The target is a ribbon-helix-helix protein, the CopG domain-containing protein from Mesorhizobium; proteins of this family typically bind DNA. The binder is a nanobody, and both chains are numbered sequentially from their first residue.

Target sequence: MTRLSVAEELESAADRIADISRADLQVILRRAALMLRNVSGVPLEPATEDALNSIAAEMNIGRSDLIQIVLREWLETNAYLPVRTVDEESETDGSA

Starting nanobody: QVQLVESGGGLVRPGGSLRLSCAASGSDSSGYAMGWYRQAPGKQRELVARIGPFGNTYYADSVKGRFTISRDNAKNAVYLQMNSLKPEDTAVYYCNAEDALSPGLDYWGQGTQVTVSS

The predicted pose of the binder on its target:
Amino acid sequence: MTRLSVAEELESAADRIADISRADLQVILRRAALMLRNVSGVPLEPATEDALNSIAAEMNIGRSDLIQIVLREWLETNAYLPVRTVDEESETDGSA
Amino acid sequence: QVQLVESGGGLVRPGGSLRLSCAASGSDSSGYAMGWYRQAPGKQRELVARIGPFGNTYYADSVKGRFTISRDNAKNAVYLQMNSLKPEDTAVYYCNAEDALSPGLDYWGQGTQVTVSS
């Protein structure tokens, strides 16, 4: 179930509130509450979303993959994530 | 699957310059962090310079101000301009590509020898 799908369901329910049974409304509200507890996403400004979608299409990758790449690069550049500085799996030549 | 081929190594006197090139093939490398490691005899490979998919750079302290990494995504290539070379820069230089979505999944070139000697 996606955030967009739940948002559309809530908007539809609000538009037809007089016609929805109390039981059906309770199901809709409980589903939305469950989604909000489990949401890990961060809403972004529409212009930022548009730019991300455009870049993702140009790179032929998904939006989520693009965001992960951008954040990792920024975090590494600013020393919030380590950059590997030694390839510890490389062998020395033994004789030193 | 990415294959990397280095070129541009050689023998140069102290104070000289070299430009290393790394051509990537097999797939588009634009989403990869690219870099150069070097390995001197008896040592593990150490990072020299790295450039992220969006152009942000990292340099080892020992090469800052002397080396410049760059990439050309249209040519699927990465470059290392090495100026003011010193004898301690002598090593085999390896091109590296790391998939930003799968950290630790690396591709390596065969290496190119750089020797800085009087």
């Amino acid at each position: 179930m996606t955030r967009l799908s739940v948002a559309e369901e809530l908007e539809s329910a609000a538009d037809r509130i007089a016609d929805i049974s109390r039981a059906d409304l309770q199901v809709i509200l409980r589903r939305a509450a469950l989604m909000l507890r489990n949401v890990s996403g961060v809403p972004l400004e529409p212009a930022t979303e548009d730019a991300l979608n455009s870049i993702a299409a140009e790179m032929n990758i998904g939006r989520s993959d693009l965001i992960q790449i951008v954040l990792r690069e920024w975090l590494e550049t600013n020393a919030y994530l380590p950059v590997r500085t030694v390839d510890e799996e490389s062998e020395t030549d033994g004789s030193a | 699957q990415v294959q990397l081929v280095e070129s541009g190594g050689g023998l140069v006197r102290p104070g000289g310059s070299l430009r290393l090139s790394c051509a990537a093939s097999g797939s588009d490398s634009s989403g990869y962090a690219m870099g150069w490691y070097r390995q001197a005899p008896g040592k593990q490979r150490e990072l020299v310079a790295r450039i992220g998919p969006f152009g942000n750079t990292y340099y080892a302290d020992s090469v800052k101000g002397r080396f410049t990494i760059s990439r050309d995504n249209a040519k699927n290539a990465v470059y290392l301009q090495m100026n003011s070379l010193k004898p301690e820069d002598t090593a085999v230089y390896y091109c590296n590509a790391e998939d930003a979505l799968s950290p630790g999944l690396d591709y390596w070139g065969q290496g190119t020898q750089v020797t800085v000697s009087s």

Every structure and every binding effect described here is a computer prediction, not a measurement.

The site has two parts. The first is a helical surface, where the target's Ile55, Met59, Leu66, Ile69 and Val70 form a greasy patch edged by charged Asp65, Arg72, Glu73 and Glu76. The second is a loop running from Val83 to Thr92, with Arg84 and Val86 near its start and several acids after them. In the starting model, the nanobody's CDR2 lies on the helices, with Phe54 on the greasy patch and Arg50 paired with Glu76. CDR3 adds Leu101 beside Asp65, Gln68 and Ile69, and Asp106 in a salt bridge with Arg84. Framework residues, chiefly Tyr37, Gln44, Arg45 and Leu47, hold the loop.

## Variant 1: R50H/G52M/N56D/L101V

Problem: Three mutations fall in CDR2 and one, L101V, in CDR3. How does the combination compare with the starting design?

Solution: It is predicted to bind much more weakly, so the starting design stays the best so far. The model finds no dependable placement for this variant, and its new contacts can't be read. What was at stake is clearer: Arg50 pairs with the target's Glu76, Asn56 hydrogen-bonds to Glu73, and Leu101 packs against Asp65, Gln68 and Ile69. One likely problem is N56D, which puts a negative charge beside the acidic Glu73, but the four mutations can't be separated.

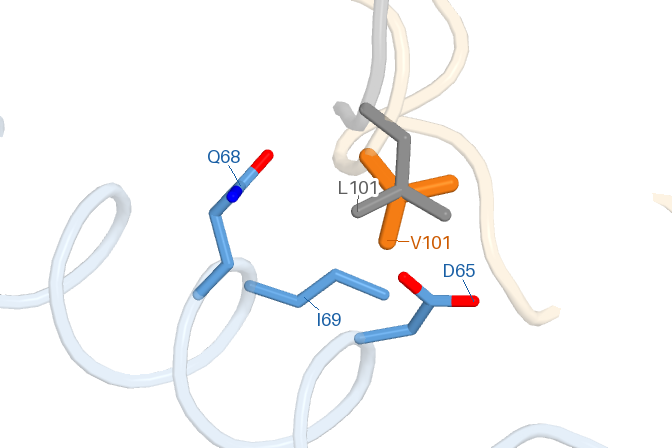
Close-up of L101V, laid onto the earlier design's pose, with the old side chain in gray, the new one in orange, and the target's Asp65, Gln68 and Ile69 in blue. Each close-up shows one of several predicted models, with close polar atoms joined by dashes; the text goes by what most predictions agree on, which may be fewer bonds.

## Variant 2: G52A/P53S

Problem: Both mutations are small and sit side by side in CDR2. What do they do to the starting design?

Solution: The modelled interaction gets much weaker, and the best design so far is unchanged. Again no reliable placement emerges. Before the change, Gly52 only grazes the target's Glu73, while Pro53 packs on Ile69. Serine is more polar than proline, so it may suit greasy Ile69 less well, though G52A could also contribute.

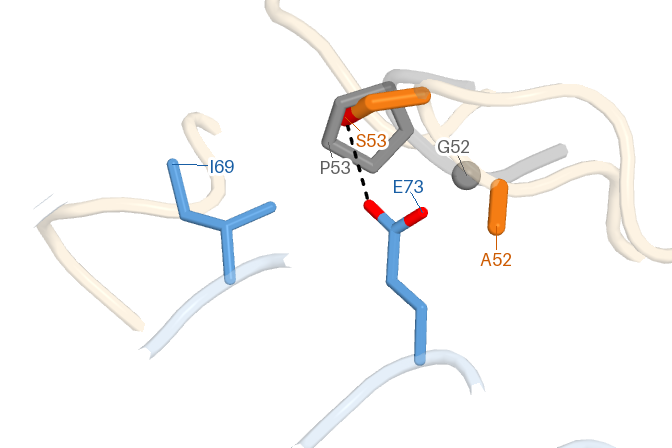
Close-up of P53S and G52A, with the target's Ile69 and Glu73.

## Variant 3: G52F/L105W

Problem: One mutation puts a large aromatic ring in CDR2; the other swaps leucine for tryptophan in CDR3. Does the pair help or hurt?

Solution: This variant is predicted to improve binding and becomes the best design so far, so Phe52 and Trp105 are carried forward. Gly52 had almost no contact, whereas Phe52 packs along the target's Glu73, Glu76 and Thr77. Trp105, like Leu105 before it, has no steady contact. Elsewhere, Glu98 gains a salt bridge with Arg84, while Arg50 loses its pairing with Glu76. A plausible reason for the gain is that a big side chain covers helix surface that glycine left bare, but L105W was not tested apart.

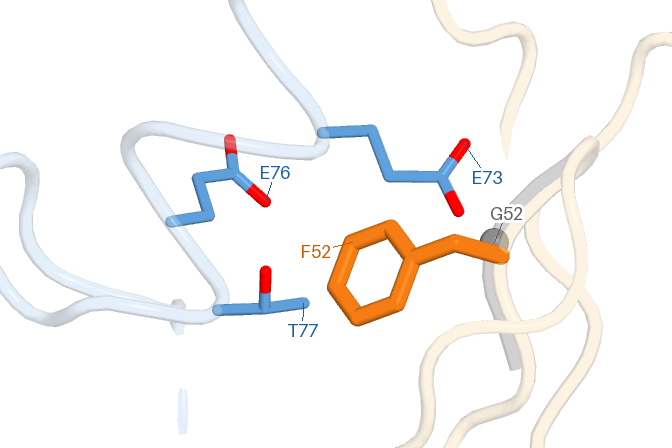
Close-up of G52F, with the target's Glu73, Glu76 and Thr77.

## Variant 4: Y58F/A100M

Problem: Y58F removes a hydroxyl in CDR2, and A100M lengthens a side chain in CDR3. What is the effect?

Solution: The variant comes out ahead in the prediction, and both mutations join the best design so far. Phe58 keeps the packing of Tyr58 on the target's Val83 and Thr85. Ala100 touched only Ile69; Met100 also packs on Arg72 and Glu73, and its backbone hydrogen-bonds to Arg72. Glu98 gains a salt bridge with Arg72 as well. The longer, greasy methionine probably accounts for the wider packing, though its share of the gain is not isolated.

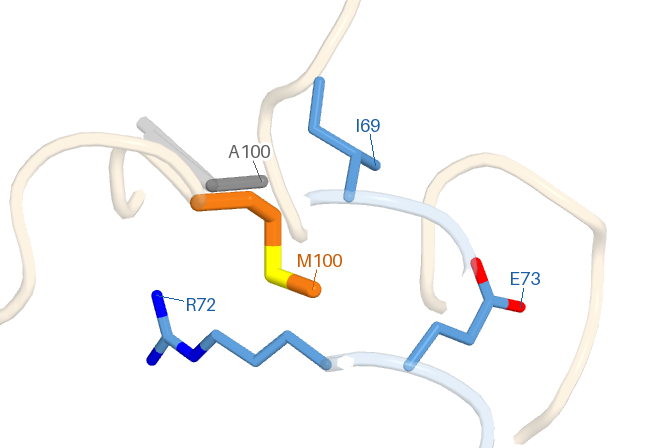
Close-up of A100M, with the target's Ile69, Arg72 and Glu73.

## Variant 5: S30T/G31P/L101Y/D106E

Problem: Two mutations lie in CDR1 and two in CDR3, where D106E keeps the charge but lengthens the side chain. Is the result better?

Solution: No, it is predicted to bind more weakly, and none of the four is kept. The contacts look respectable: Pro31 packs on the target's Met59 and Ile69, and Tyr101 keeps the packing of Leu101 and adds a hydrogen bond to Asp65. Glu106 still pairs with Arg84, but it now lies close to Asp87, another acid. That repulsion may cost something, yet the contacts don't fully explain the drop.

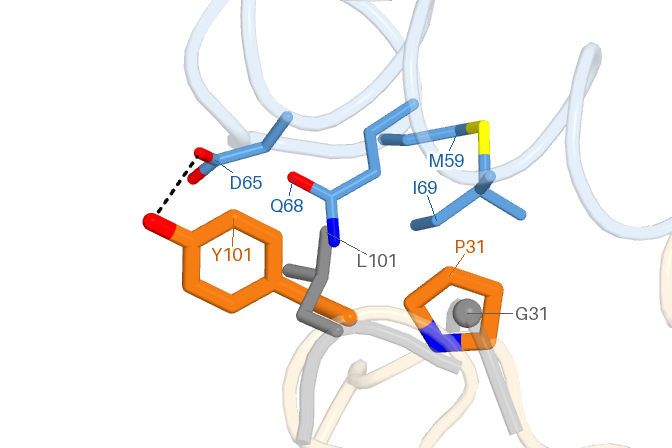
Close-up of L101Y and G31P, with the target's Met59, Asp65, Gln68 and Ile69.

## Variant 6: R50K/G55Y/T57S/P103R

Problem: Three mutations are in CDR2, and P103R adds a positive charge in CDR3. How does the variant fare against the best design so far?

Solution: It is predicted to bind more tightly, and all four mutations are carried forward. The nanobody shifts on the target. Arg50 had lain near Arg84, a like charge; Lys50 packs on Val83, and its side chain hydrogen-bonds to the backbone of Arg84, although it now lies near Arg72. Tyr55 keeps glycine's backbone hydrogen bond to Glu73, and Ser57 only grazes Thr77. Pro103 packed on Arg72, while Arg103 forms a salt bridge with Asp65. That pairing of opposite charges is a likely contributor, but the four can't be ranked.

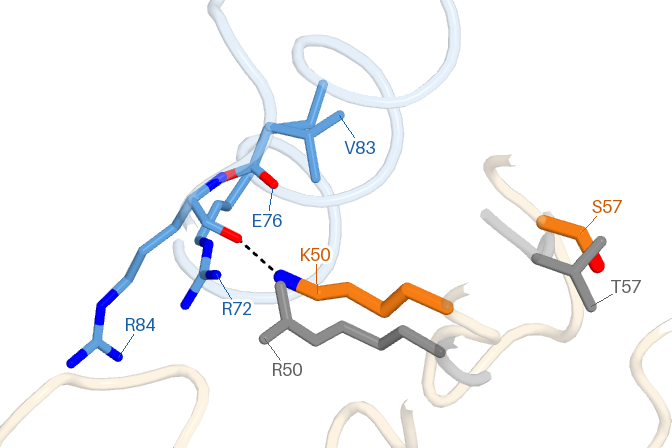
Close-up of R50K and T57S, with the target's Arg72, Glu76, Val83 and Arg84.

## Variant 7: K50R/S57R/N96D/D106P

Problem: This variant restores arginine at position 50, adds another at 57, and changes two CDR3 residues. What happens?

Solution: It falls far behind in the prediction, so the best design so far stands. Arg50 keeps the hydrogen bond to the backbone of the target's Arg84 but loses its packing on Val83. Arg57 gains nothing steady, and Asp96 loses asparagine's packing on Val86. Pro106 gives up Asp106's salt bridge with Arg84, and Arg103 lets go of Asp65. Removing the negative charge opposite Arg84 is a reasonable suspect, among four mutations and a shifted placement.

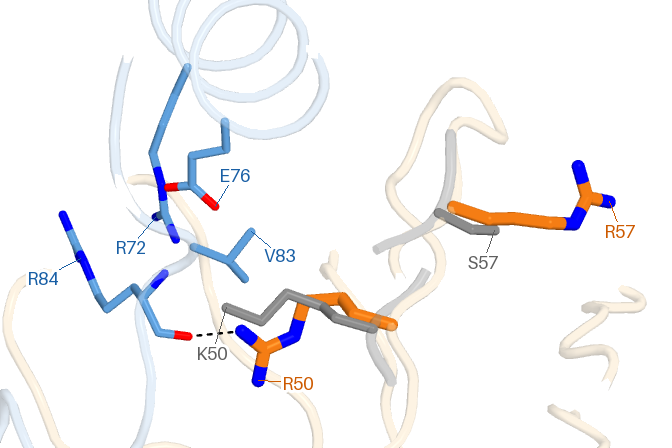
Close-up of K50R and S57R, with the target's Arg72, Glu76, Val83 and Arg84.

## Variant 8: F58Y/D99I/L101V/R103A

Problem: F58Y restores a hydroxyl in CDR2, and three mutations make CDR3 less charged or less bulky. Which way does binding go?

Solution: The modelled interaction gets weaker, and nothing is carried forward. Tyr58 regains packing on the target's Thr85, and the backbone of Ile99 hydrogen-bonds to Arg72. Against that, Val101 no longer reaches Gln68, and Ala103 cannot form the salt bridge that Arg103 made with Asp65. The lost charge pair may outweigh the gains, though the mutations were made together.

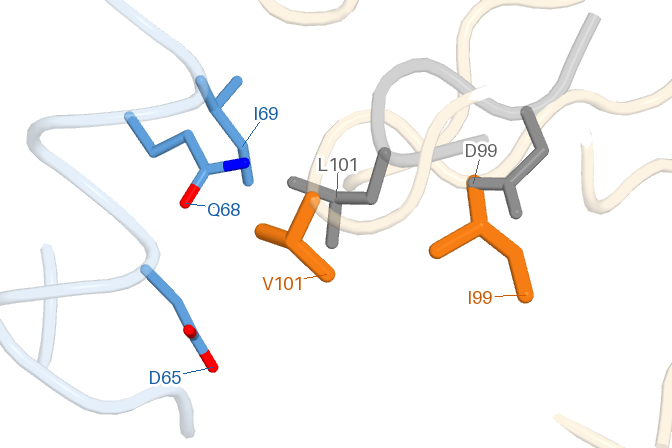
Close-up of L101V and D99I, with the target's Asp65, Gln68 and Ile69.

## Variant 9: F52L/F54I/E98D/L101F

Problem: Two CDR2 aromatics become aliphatic, while CDR3 gets a shorter acid and a new aromatic. Does the interface tolerate this?

Solution: This variant is predicted to impair binding severely, and the best design so far is kept. The model gives no trustworthy placement. In the parent, Phe52 lies along the target's Glu73, Glu76 and Thr77, Phe54 packs on Ile55, Leu66, Val70 and Glu73, and Glu98 pairs with Arg72 and Arg84. Losing both rings probably leaves the helices less well covered, but no single mutation can be blamed.

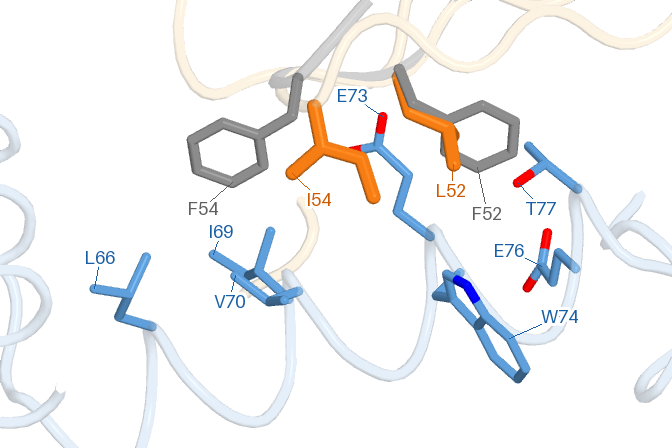
Close-up of F54I and F52L, laid onto the earlier design's pose, with the target's Leu66, Ile69, Val70, Glu73, Trp74, Glu76 and Thr77.

## Variant 10: M100A/D106N

Problem: Both mutations are in CDR3. One shortens a greasy side chain, and the other removes a charge at nearly constant size. What follows?

Solution: The variant is predicted to bind far more weakly, so Met100 and Asp106 remain. Ala100 still packs on the target's Ile69 and keeps its backbone hydrogen bond to Arg72, but the packing on Arg72 and Glu73 is gone. Asn106 still touches Val86 without pairing with Arg84. Since asparagine is uncharged, losing that salt bridge is an expected cost; how much belongs to M100A is unknown.

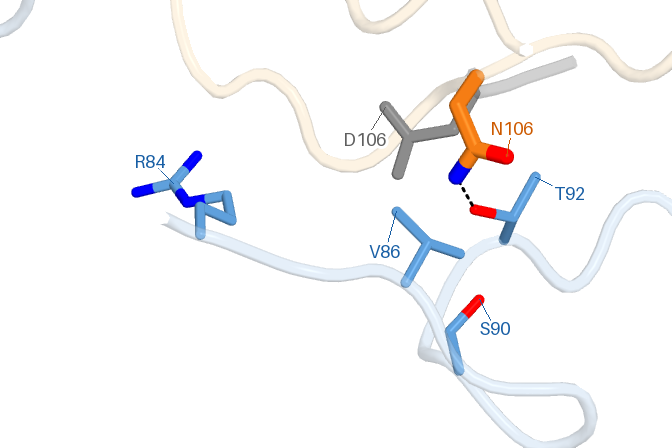
Close-up of D106N, with the target's Arg84, Val86, Ser90 and Thr92.

## Variant 11: F52A/F58Y

Problem: F52A strips a ring from CDR2, and F58Y adds a hydroxyl to another. How much does this matter?

Solution: A great deal: the variant comes out far behind in the prediction, and the best design so far does not change. Ala52 touches only the target's Glu73, having lost Glu76 and Thr77. Tyr58 packs on Val83 just as Phe58 did, while Lys50 no longer does. The small alanine likely leaves helix surface uncovered, though F58Y may add to the loss.

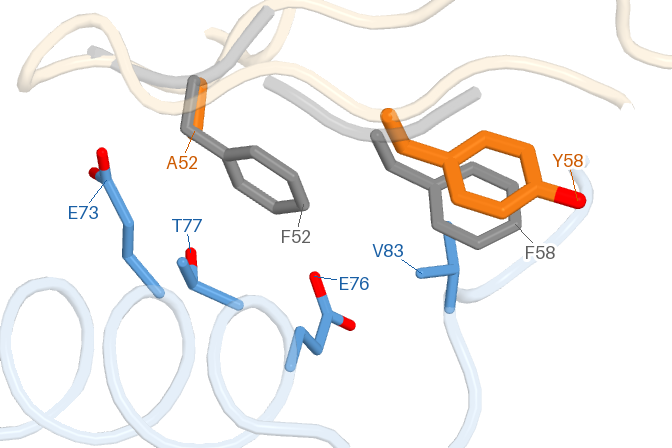
Close-up of F52A and F58Y, with the target's Glu73, Glu76, Thr77 and Val83.

## Variant 12: F54L/N96Y/L101R/S102A

Problem: F54L is in CDR2; the other three mutations are spread along CDR3. What does the combination do?

Solution: The modelled interaction gets much weaker, and all four are dropped. Leu54 keeps Val70, Glu73 and the backbone hydrogen bond to Glu73, but loses the target's Ile55 and Leu66. Tyr96 still packs on Val86, while Arg101 no longer packs on Gln68. Lys50 gains a salt bridge with Glu76, which does not rescue the variant. Leucine is smaller than phenylalanine and may fill the greasy patch less fully, but three other mutations are in play.

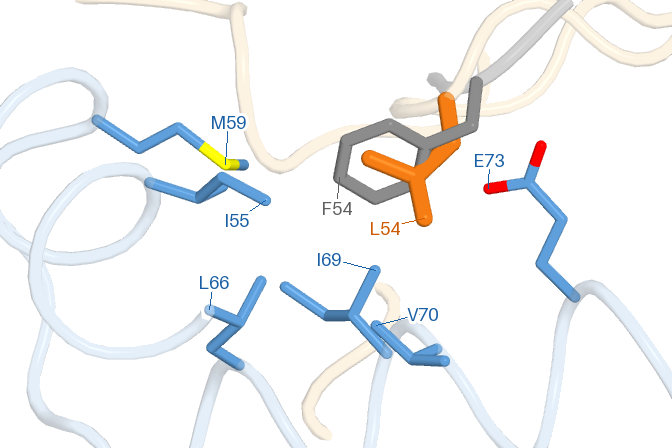
Close-up of F54L, with the target's Ile55, Met59, Leu66, Ile69, Val70 and Glu73.

## Variant 13: P53A/N56S/D106G/Y107N

Problem: Two CDR2 and two CDR3 residues all become smaller. Is bulk needed at these places?

Solution: The variant is predicted to bind much more weakly, leaving the best design so far in place. Ser56 reproduces every contact of Asn56 with the target's Glu73 and Thr77, and Ala53 even gains a backbone hydrogen bond to Glu73. Position 107 has no steady contact before or after. Gly106, however, has no side chain to pair with Arg84 or pack on Val86. That is the clearest loss, though the whole nanobody also shifts.

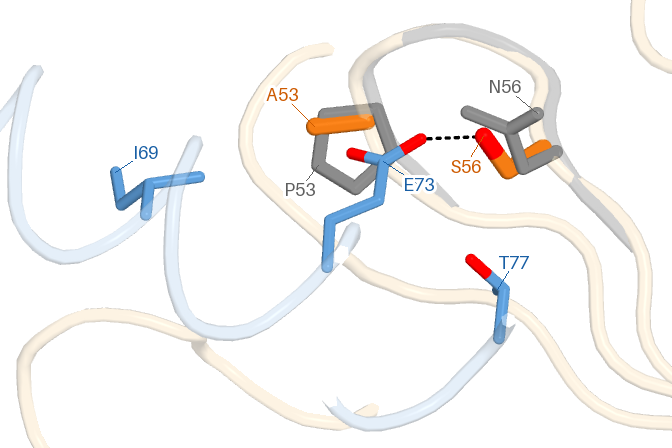
Close-up of N56S and P53A, with the target's Ile69, Glu73 and Thr77.

## Variant 14: F54S/D99E

Problem: F54S puts a small polar side chain in CDR2, and D99E lengthens an acid in CDR3. What is the outcome?

Solution: Binding is predicted to be badly impaired, and neither mutation is kept. No placement can be trusted here. Phe54 had packed on the target's Ile55, Leu66, Val70 and Glu73, whereas Asp99 only grazed Arg72 and Arg84. Small, polar serine is poorly matched to the greasy patch, which makes F54S the likelier culprit, though not a proven one.

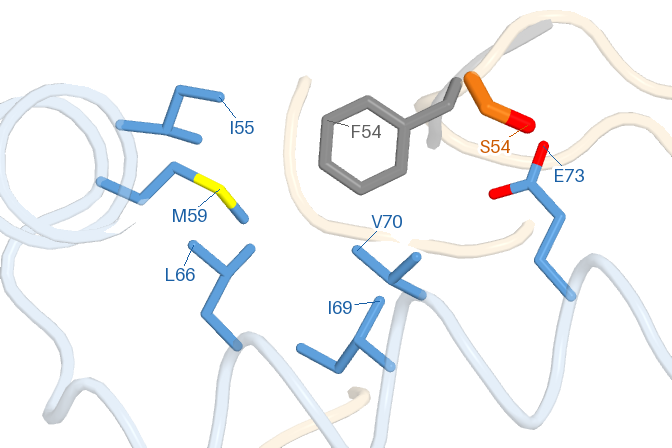
Close-up of F54S, laid onto the earlier design's pose, with the target's Ile55, Met59, Leu66, Ile69, Val70 and Glu73.

## Variant 15: N96W/S102W

Problem: Two tryptophans enter CDR3. Does the extra aromatic surface pay off?

Solution: It does not; the variant comes out behind in the prediction, and the best design so far holds. Trp96 packs on the target's Val86, as Asn96 did, and Trp102 finds no steady contact. Lys50 gains a salt bridge with Glu76, but Glu98 and Asp106 leave Val86, and Arg103 loses Asp65. The bulky rings may crowd their neighbours out of place.

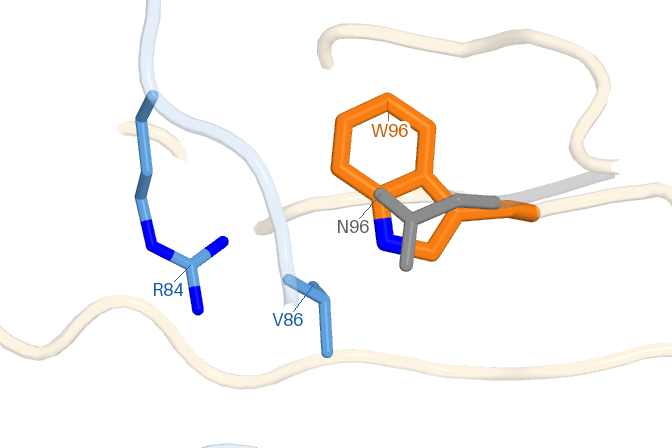
Close-up of N96W, with the target's Arg84 and Val86.

## Variant 16: F54W/N96Q/D99G/Y107F

Problem: F54W enlarges the CDR2 aromatic, alongside three CDR3 mutations. Is a bigger ring better?

Solution: Not in this company: the variant is predicted to bind far more weakly, and Phe54 stays. The model offers no dependable placement, so the fate of Trp54 is unknown. Tryptophan may simply be too large for the spot phenylalanine occupies, but the CDR3 mutations could also be responsible.

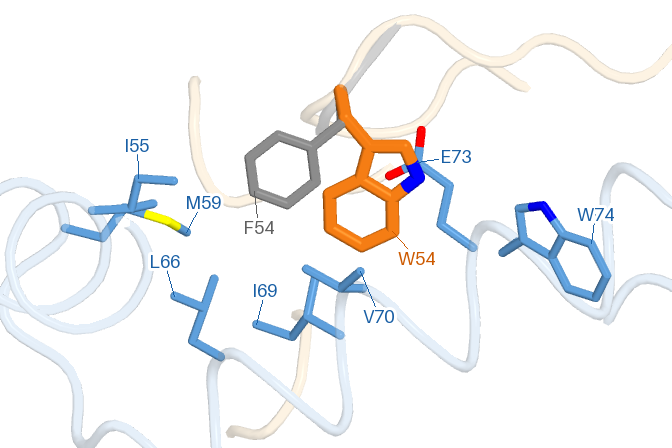
Close-up of F54W, laid onto the earlier design's pose, with the target's Ile55, Met59, Leu66, Ile69, Val70, Glu73 and Trp74.

## Variant 17: P53K/F54L

Problem: In CDR2, P53K adds a positive charge next to F54L. Could the lysine benefit from the acidic Glu73 nearby?

Solution: The prediction says no: the modelled interaction gets much weaker, and the best design so far is unchanged. With no reliable placement, there is no sign that Lys53 meets the target's Glu73. Leucine's smaller size is again a possible weakness at position 54, while the effect of Lys53 remains open.

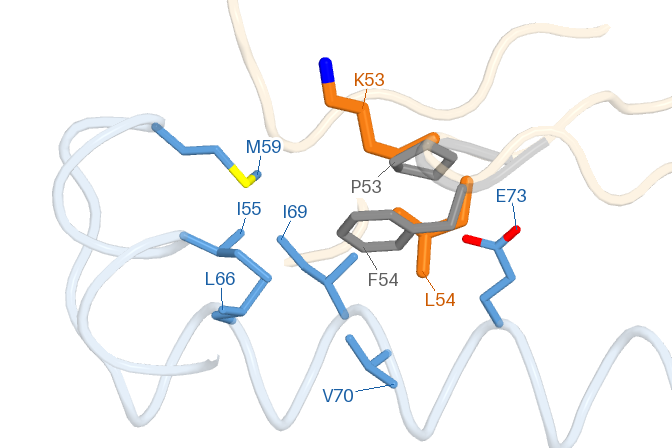
Close-up of F54L and P53K, with the target's Ile55, Met59, Leu66, Ile69, Val70 and Glu73.

## Variant 18: F54L/L101M

Problem: F54L appears with L101M, which exchanges one greasy CDR3 side chain for another. How does this pair do?

Solution: It is predicted to impair binding, and neither mutation is carried forward. Leu54 holds Val70 and Glu73 but loses the target's Ile55 and Leu66, and Met101 loses Gln68. The nanobody shifts: Tyr37 now hydrogen-bonds to Arg84, while Lys50 gives up the backbone of that residue. Reduced packing by the smaller Leu54 fits the result, with L101M a possible partner.

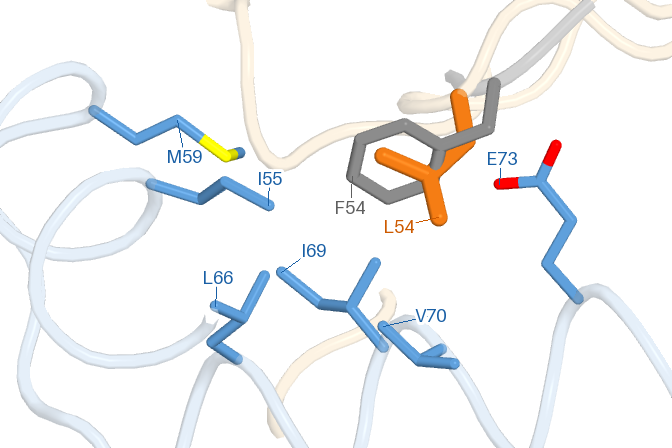
Close-up of F54L, with the target's Ile55, Met59, Leu66, Ile69, Val70 and Glu73.

## Variant 19: P53L/Y55S/F58L/S102N

Problem: Three CDR2 mutations and one in CDR3 change size and polarity together. What is the net effect?

Solution: The variant falls far behind in the prediction, and the best design so far remains. Leu53 packs on the target's Ile69 and gains a backbone hydrogen bond to Glu73; Leu58 packs on Thr77 as well as Val83. Ser55, however, loses the backbone hydrogen bond to Glu73, and Lys50 trades its contacts with Val83 and Arg84 for a salt bridge with Glu76. These gains and losses don't clearly explain so large a drop.

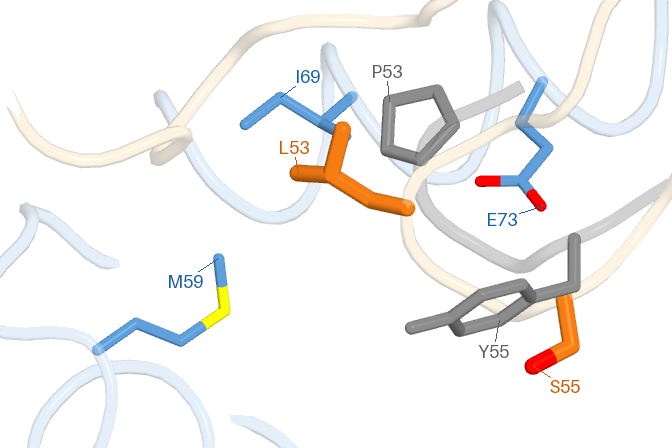
Close-up of P53L and Y55S, with the target's Met59, Ile69 and Glu73.

## The overall best

The overall best is the design from variant 6, which combines G52F/L105W, Y58F/A100M and R50K/G55Y/T57S/P103R. It is predicted to bind far more tightly than the starting design, with moderate confidence in its modelled interface.

Final nanobody: QVQLVESGGGLVRPGGSLRLSCAASGSDSSGYAMGWYRQAPGKQRELVAKIFPFYNSFYADSVKGRFTISRDNAKNAVYLQMNSLKPEDTAVYYCNAEDMLSRGWDYWGQGTQVTVSS

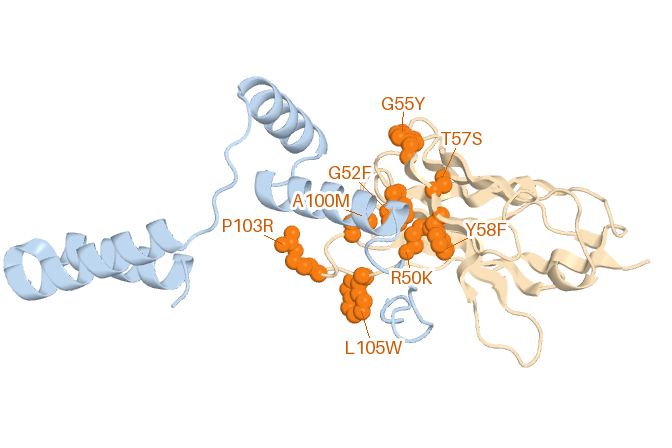
The whole final complex, with the target in pale blue, the binder in pale orange, and the side chains that differ from the start as orange spheres.

## What this target wants from a binder

The predictions favor a greasy, aromatic CDR2 on the helices. Position 54 wants phenylalanine: leucine, isoleucine, serine and tryptophan all came out behind, though always with other mutations. Position 52 favors phenylalanine too, since glycine was improved upon and alanine and leucine fell behind. Phenylalanine at 58 and lysine at 50 belong to the best design, but their own shares are unproven.

In CDR3, the predictions favor an acid opposite the target's Arg84. Replacing Asp106 with asparagine, proline or glycine always went with a large loss, and even glutamate, which kept the salt bridge, came out behind in a group. Leucine suits position 101, where no substitute was part of an improvement. Methionine at 100 reaches more of the helix than alanine, and arginine at 103 can pair with Asp65.

Avoid small or polar side chains on the greasy patch, the loss of negative charge facing Arg84, and bulky additions at 96 and 102. A new contact is no guarantee either: several variants gained a salt bridge to Glu76 and still came out behind. Because every variant combined mutations, these preferences are best tested one at a time.